Nanobody design against a CHAD domain-containing protein

Target, a CHAD domain-containing protein from unclassified Nitrospirota: MAENVVRGKSLAAVASDIADGFVYLNPLVIKDFPTDIYKDLHNQMRKLQTAIRTDKFPSHDQTAIRNRNMRLQRLHQAIVVLQNSARVKKIIL

Starting nanobody, numbered sequentially along the chain: QVQLQESGGGLVQAGGSLRLSCAASGRIESIYFVGWFRQAPGKEREFVATILWGDGKTYYTDSVKGRFTISRDNAKNTVYLQMNSLKPDDTAVYYCAALSLVQPVANPNEPLPYWGQGTQVTVSS

Modelled complex:
């Protein structure tokens, strides 16, 4: 039988995938979702940023430094997308 | 490609209950939510409830909290909406939807969201 499985991840895993550059937020779909999803996703992305910022800085590894900075940047960009959508809907993050 | 098939709609008296089912089939790379929207005559389609497929976390619009329960059966790839304490204002066509908050970078052309054909729920006084 062919696989008929809907694949899914937790919102924490979505935040990690965003940071790693595998996915990006879809604003056309997000606008249809309720306030609680905005808040939960925002919380997960902010938690991940904090975890990255407080993790041990990889002082001797330029590739690790670049990866760290890229993960923070991708999360920031996603947070801006979410914040812009939330503002239109008058959702307070 | 994903196919969604709703069932369980019907006519019920106010205060009654119905259970809607949505069977999902096909292969979905980036679907995180399966849930329900509804559209009453002359109104825009509105969000009702959804479940995050990965961890089962649920979300509801305010007007149904405490009355509706969304759940899933992973073995059957099916989502259920248990509707209790139904009111005439709940009368609508209910649509199952497979949704994602995100789009894969590697497959930006995945056709999301996916919608079912809808099932009528009518709540009489």

All structures and binding effects described here were computed, and none was measured in the laboratory.

Candidate 1. Phe33Val + Leu52Thr lowered predicted affinity relative to the starting design. The binder's Phe33, in CDR1, had rested against target Phe33 and Ile37, and Leu52, in CDR2, against target Leu11. The candidate could not be placed reliably on the target. Both replacements removed hydrophobic bulk facing nonpolar residues, a plausible cause, though their shares could not be separated.

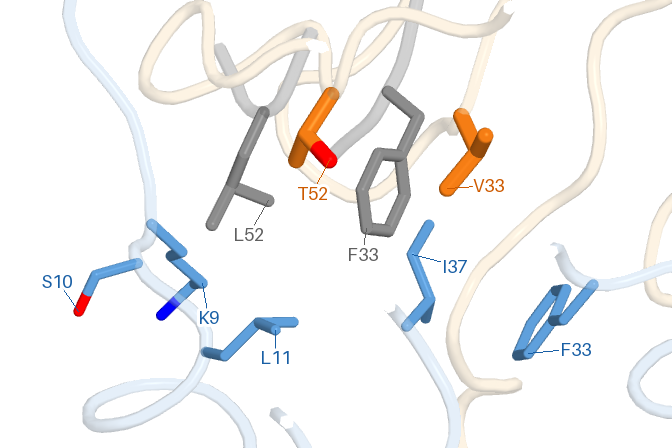
Phe33Val + Leu52Thr near target Leu11, Phe33 and Ile37, with old side chains in gray, new ones in orange and target residues in blue. Here and below, any dashes link polar atoms that lie close in one sampled model; the discussion ignores those that don't recur across predictions.

Candidate 2. With Phe33Gly + Asp55Glu, the modelled interaction got weaker. Glycine removed the binder ring that had met target Phe33 and Ile37, while glutamate lengthened a CDR2 side chain lying against target Ser10. No dependable binding geometry emerged. Losing the ring seemed the larger chemical change, but it was not tested alone.

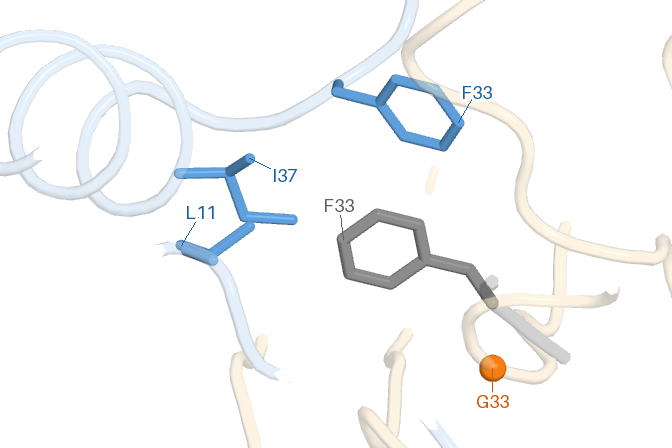
Phe33Gly with target Leu11, Phe33 and Ile37.

Candidate 3. Tyr32Arg left predicted affinity about the same and was not kept. The CDR1 tyrosine had touched target Lys9 and Val14. Arginine still reached Val14, hydrogen-bonded to the target's Gly8 backbone and formed a salt bridge with its Asp17, while binder Ile28 lost contact with target Val6. The polar gains may simply have offset the lost packing.

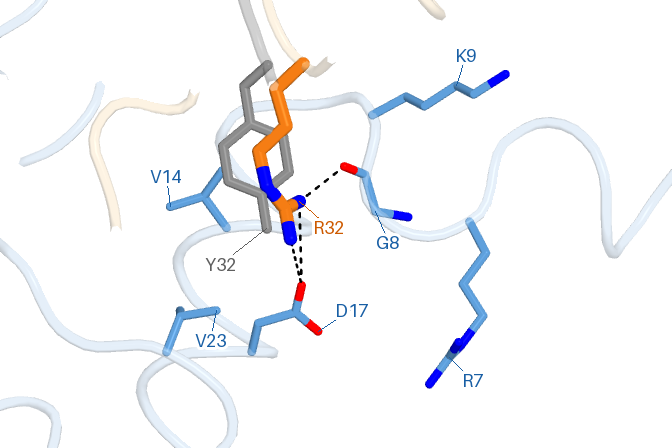
Tyr32Arg with target Gly8, Lys9, Val14 and Asp17.

Candidate 4. Thr50Asp + Val105Phe was expected to reduce affinity greatly. Thr50, in CDR2, had only grazed target Ile37. Val105, in CDR3, had shared a backbone hydrogen bond with target Phe22 and nestled against Phe22 and Val23. The candidate's position on the target was uncertain. A charge beside isoleucine or an oversized ring at the backbone pairing could each have been responsible.

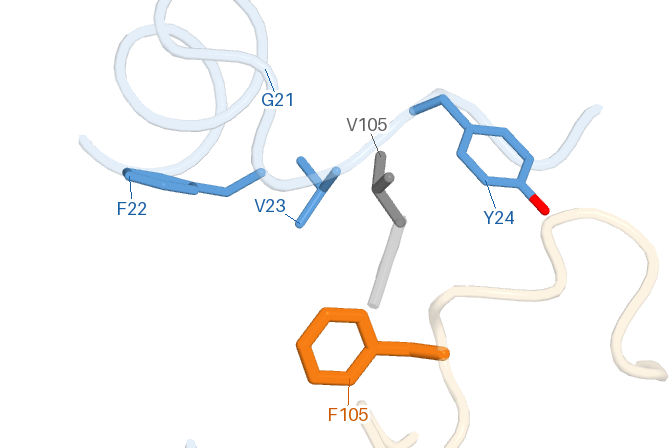
Val105Phe, laid onto the earlier design's pose, with target Gly21, Phe22, Val23 and Tyr24.

Candidate 5. Predicted affinity was far lower for Gly26Tyr + Tyr59Lys. Gly26, in CDR1, had been at the fringe of target Glu3 and Asn4. Tyr59, in CDR2, had lain along Asp36, Ile37 and Asp40 of a target helix and hydrogen-bonded to Asp40. Although lysine might have been thought to suit those acids, no trustworthy complex resulted. The lost ring or the lost glycine flexibility may have mattered.

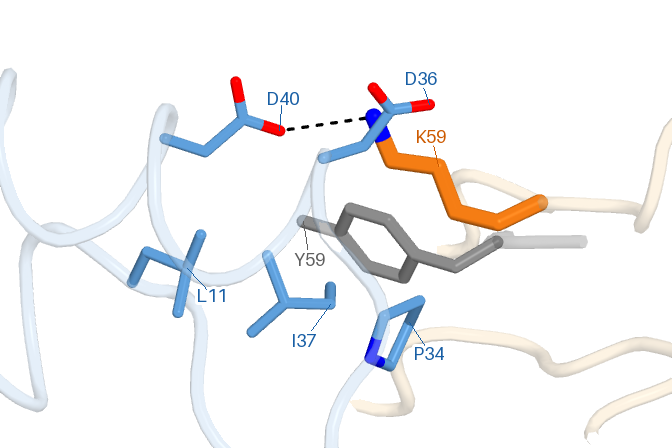
Tyr59Lys with target Asp36, Ile37 and Asp40.

Candidate 6. Gly54Phe + Ser100Asn was predicted to be harmful. Gly54, in CDR2, had skimmed the target loop from Gly8 to Ser10, and Ser100, in CDR3, had brushed target Val29. Both replacements added bulk close to the target and might have caused crowding, but the modelled complex was too uncertain to show it.

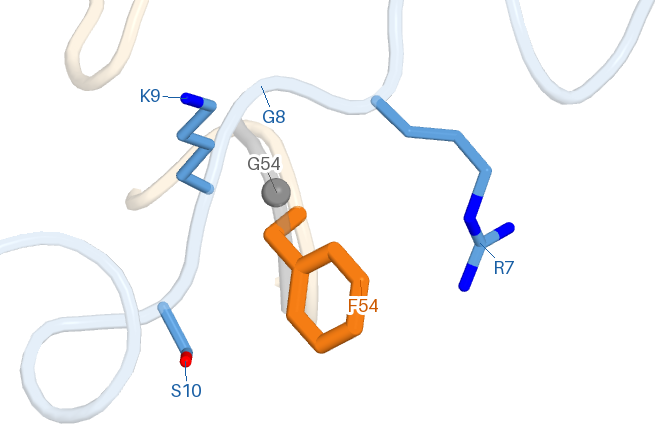
Gly54Phe beside target Arg7, Gly8, Lys9 and Ser10.

Candidate 7. The modelled interaction weakened with Arg27Gln + Phe33Gln, and no reliable arrangement was found. Arg27, in CDR1, had made no lasting target contact, so suspicion fell on the polar amide now facing target Phe33 and Ile37. Candidates 1 and 2 had also lost the binder's Phe33, suggesting that its ring mattered, though each carried another replacement.

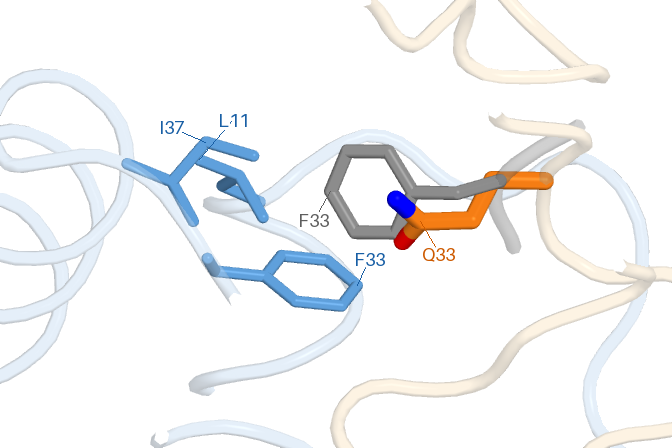
Phe33Gln with target Leu11, Phe33 and Ile37.

Candidate 8. Ala106Ser + Pro111Lys was expected to enhance affinity and became the running best. Neither CDR3 position touched the target steadily, before or after. Binder framework residue Asn77 gained packing against target Asn4, while binder Ile28 left target Val6, Tyr32 left target Lys9, and Leu101 lost its backbone hydrogen bond to target Asn26. These contacts did not explain the gain.

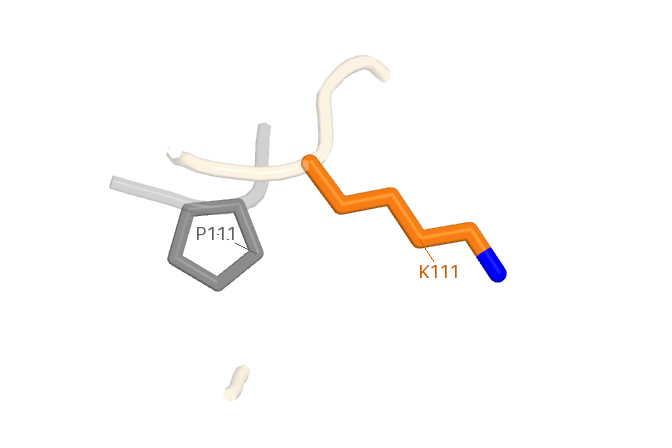
Pro111Lys, with no target residue close enough to be drawn.

Candidate 9. Leu101Gln made predicted affinity much lower than that of the running best. This CDR3 leucine had sat against target Phe33 and Ile37, and with glutamine the binder no longer had a well-defined placement. Since the replacement came alone, the position was clearly sensitive, probably because an amide gave up water there without finding polar partners.

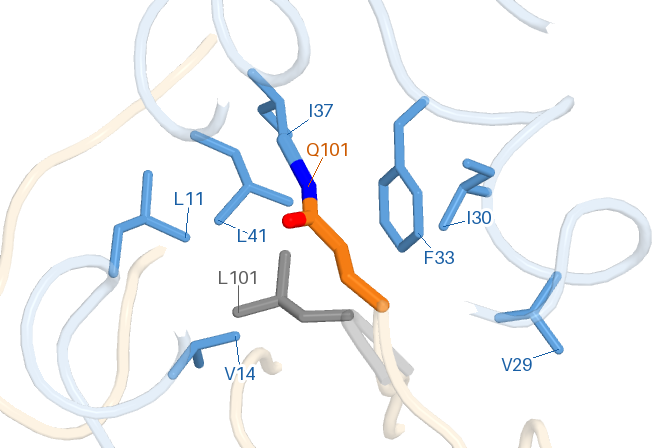
Leu101Gln among target Leu11, Val14, Ile30, Phe33, Ile37 and Leu41.

Candidate 10. For Gly54Tyr + Val102Leu, the modelled interaction got much weaker. Gly54 had lightly touched target Gly8 and Lys9. Val102, in CDR3, had fitted among target Val14, Ile18 and the strand from Val23 to Leu25. No convincing complex was obtained. Either larger side chain could have been too big for its site.

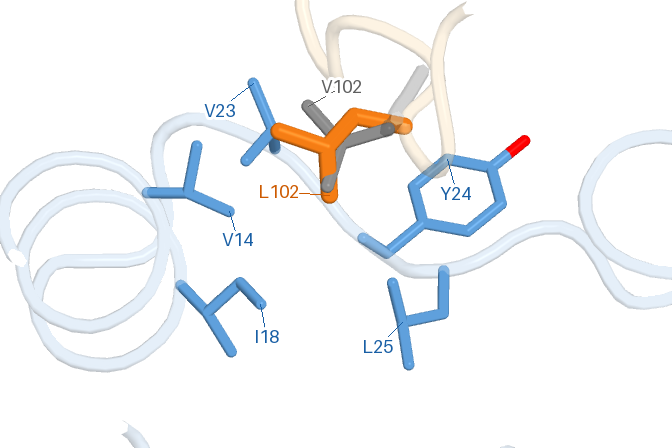
Val102Leu with target Val14, Ile18, Val23, Tyr24 and Leu25.

Candidate 11. Pro113Thr raised predicted affinity greatly and joined the running best. The CDR3 proline had grazed target Asp32, and threonine was similarly marginal at target Val29. Elsewhere, binder Leu101 regained its backbone hydrogen bond with target Asn26 and Leu112 settled against that residue, while binder Asn77 lost its packing with target Asn4. Removing proline's backbone constraint may have let CDR3 seat itself better.

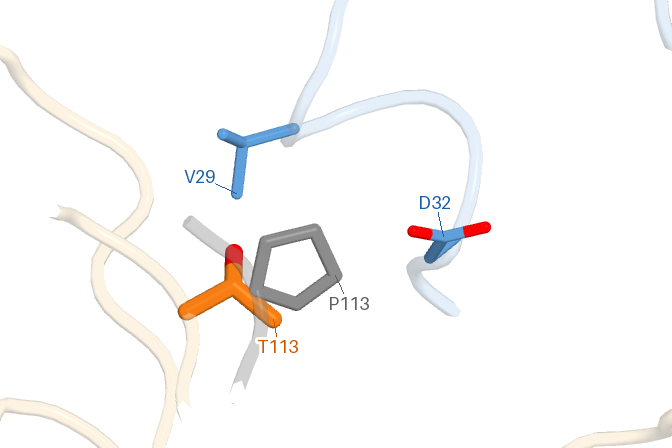
Pro113Thr with target Val29 and Asp32.

Candidate 12. Tyr59Met was predicted to be very harmful. Methionine still lay against target Asp36 and Ile37, but lost both packing and hydrogen bonding with Asp40. Binder Leu52 gained contact with target Ile37, yet Leu52 and Asp55 left target Ser10, and framework Phe37 left target Asp32. Hydrophobic bulk alone apparently could not substitute for a rigid ring tipped with a hydroxyl.

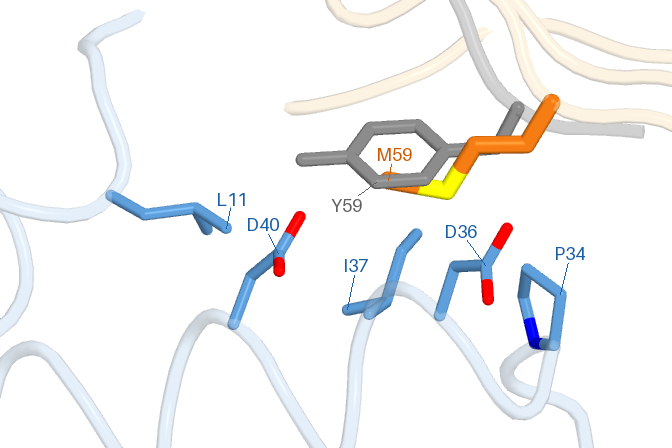
Tyr59Met with target Asp36, Ile37 and Asp40.

Candidate 13. The modelled interaction got stronger with Tyr32Gln + Leu101Ile, and both replacements entered the running best. Tyr32 had by then been resting on target Arg7 and Val14, whereas glutamine only brushed Gly8, Lys9 and Val14. Ile101 preserved leucine's backbone bond to target Asn26 and its packing with Ile30 and Phe33, staying nonpolar where glutamine had not. Binder framework residue Phe47 gained target Phe33, and Val102 lost target Ile18. Neither replacement could be credited separately.

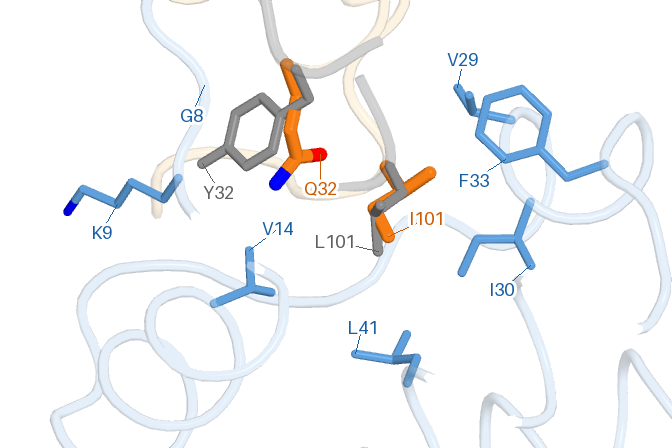
Tyr32Gln + Leu101Ile with target Gly8, Lys9, Val14, Ile30 and Phe33.

Candidate 14. Val102Leu, this time alone, was expected to reduce affinity. Valine had lain along target Val23, Tyr24 and Leu25. Leucine kept Val23 but reached toward Val14 and Ile18 instead of the rest of the strand. Binder Ile101 picked up target Leu25 and Val29, without making up the difference. The short, beta-branched valine probably fitted the strand better.

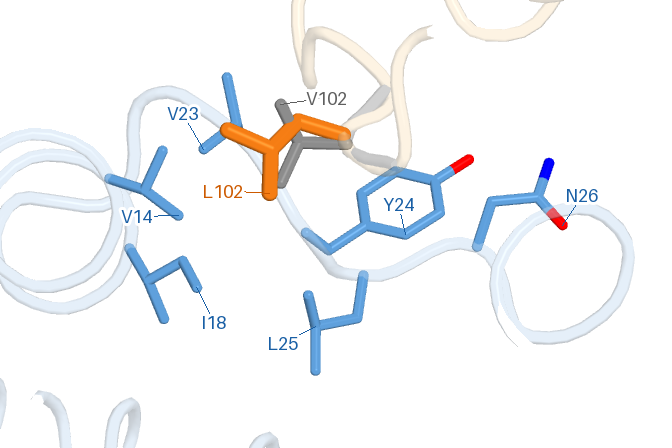
Val102Leu with target Val14, Ile18, Val23, Tyr24 and Leu25.

Candidate 15. Asp55Leu was predicted to be harmless, but offered no clear gain and was not kept. Leucine leaned on target Ser10 just as aspartate had. Exchanging an acid for a hydrocarbon of similar shape made little difference, suggesting that this CDR2 contact did not depend on charge.

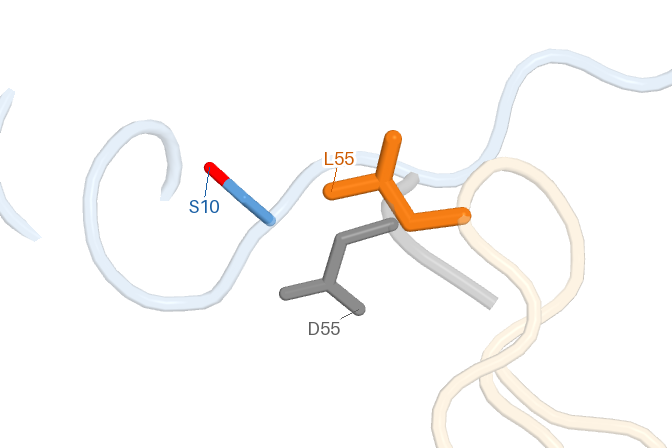
Asp55Leu beside target Ser10.

Candidate 16. Predicted affinity hardly moved with Glu29Pro, so the running best stood. The CDR1 glutamate had rested against target Arg7, and proline made no sustained contact. Binder Trp53 took up contact with Arg7, which may have compensated.

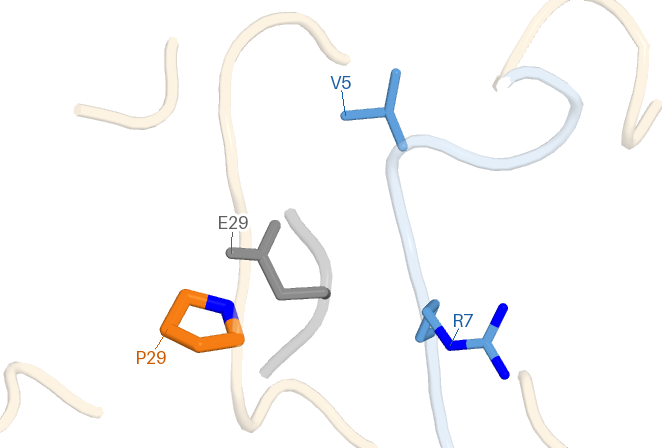
Glu29Pro near target Val5 and Arg7.

Candidate 17. Ile31Tyr + Tyr59Arg gave lower predicted affinity. Ile31, in CDR1, had shared a backbone hydrogen bond with target Gly8, which tyrosine traded for contact with Val6. Arg59 touched target Asp36 and Ile37 and formed salt bridges with Asp36 and Asp40, but binder framework residue Lys65 lost its own bridge to Asp36. Arginine may partly have taken over an existing interaction while giving up the ring, although the lost backbone bond could also have explained the decline.

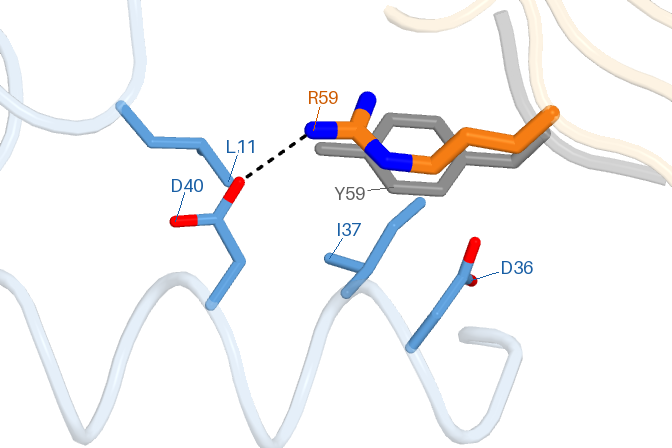
Tyr59Arg with target Asp36, Ile37 and Asp40.

Candidate 18. Val102Tyr was expected to reduce affinity sharply. Tyrosine kept target Val23, lost Tyr24 and Leu25, and extended to Lys9 and Val14. Binder Phe47, Leu52 and Asp55 also lost their contacts with target Phe33, Leu11 and Ser10, respectively. As with leucine, the side chain seemed too long for the strand site, and here it may have displaced the binder more widely.

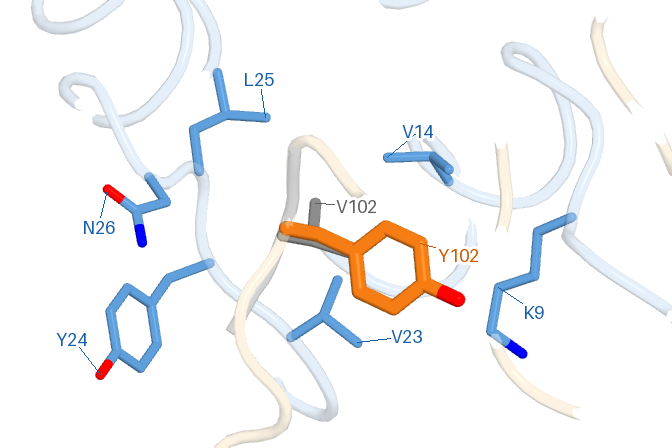
Val102Tyr with target Lys9, Val14, Val23, Tyr24 and Leu25.

Candidate 19. The modelled interaction got weaker with Gly54Asp + Val105Pro. Where glycine had only skimmed the target loop, Asp54 touched Lys9 and hydrogen-bonded to the Ser10 backbone. Pro105 still met target Phe22 and Tyr24 but lost Val23 and the backbone bond to Phe22, and binder Leu112 left target Asn26 and Val29. Proline has no backbone NH, so disrupted pairing was a likely cause, though it was not isolated.

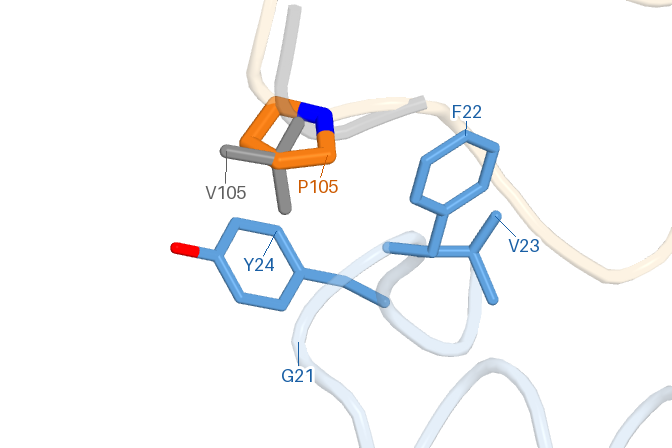
Val105Pro with target Gly21, Phe22, Val23 and Tyr24.

The overall best was candidate 13, carrying Tyr32Gln + Leu101Ile + Ala106Ser + Pro111Lys + Pro113Thr. Its interface was modelled with confidence, and its predicted affinity was far higher than that of the starting design.

Final nanobody: QVQLQESGGGLVQAGGSLRLSCAASGRIESIQFVGWFRQAPGKEREFVATILWGDGKTYYTDSVKGRFTISRDNAKNTVYLQMNSLKPDDTAVYYCAALSIVQPVSNPNEKLTYWGQGTQVTVSS

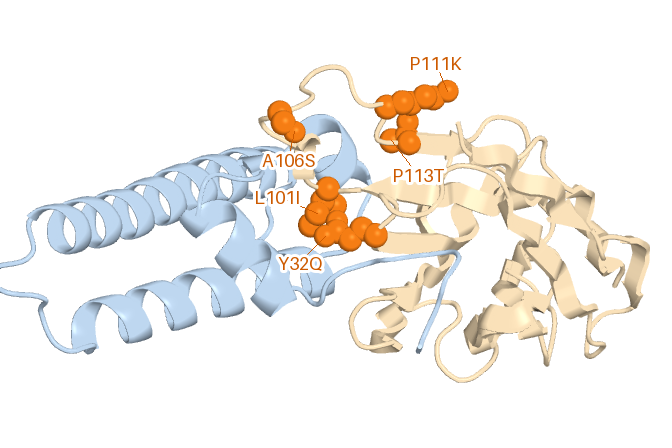
The final complex, with the target in pale blue, the binder in pale orange and side chains that differ from the start as orange spheres.

The predictions favored a CDR3 paired along the target strand, with backbone hydrogen bonds from binder Ile101, Gln103 and Val105 to target Asn26, Tyr24 and Phe22. Position 101 called for a branched hydrophobe facing target Ile30 and Phe33, and position 102 for a compact valine. Threonine was preferred to proline at 113, apparently for the way the loop settled. Along the target helix, the predictions favored binder Tyr59 spanning Asp36 to Asp40, flanked by salt bridges from Lys57 and Lys65. Binder Phe33, Phe37, Phe47 and Leu99 supplied nonpolar cover for target Phe33, while binder positions 29, 32 and 55 tolerated quite different side chains.

The clearest things to avoid were glutamine at binder position 101, larger residues at 102 and methionine in place of Tyr59. Evidence from paired replacements also argued, less firmly, for keeping binder Phe33, Gly54 and Val105, and against trading Tyr59 for a positive charge.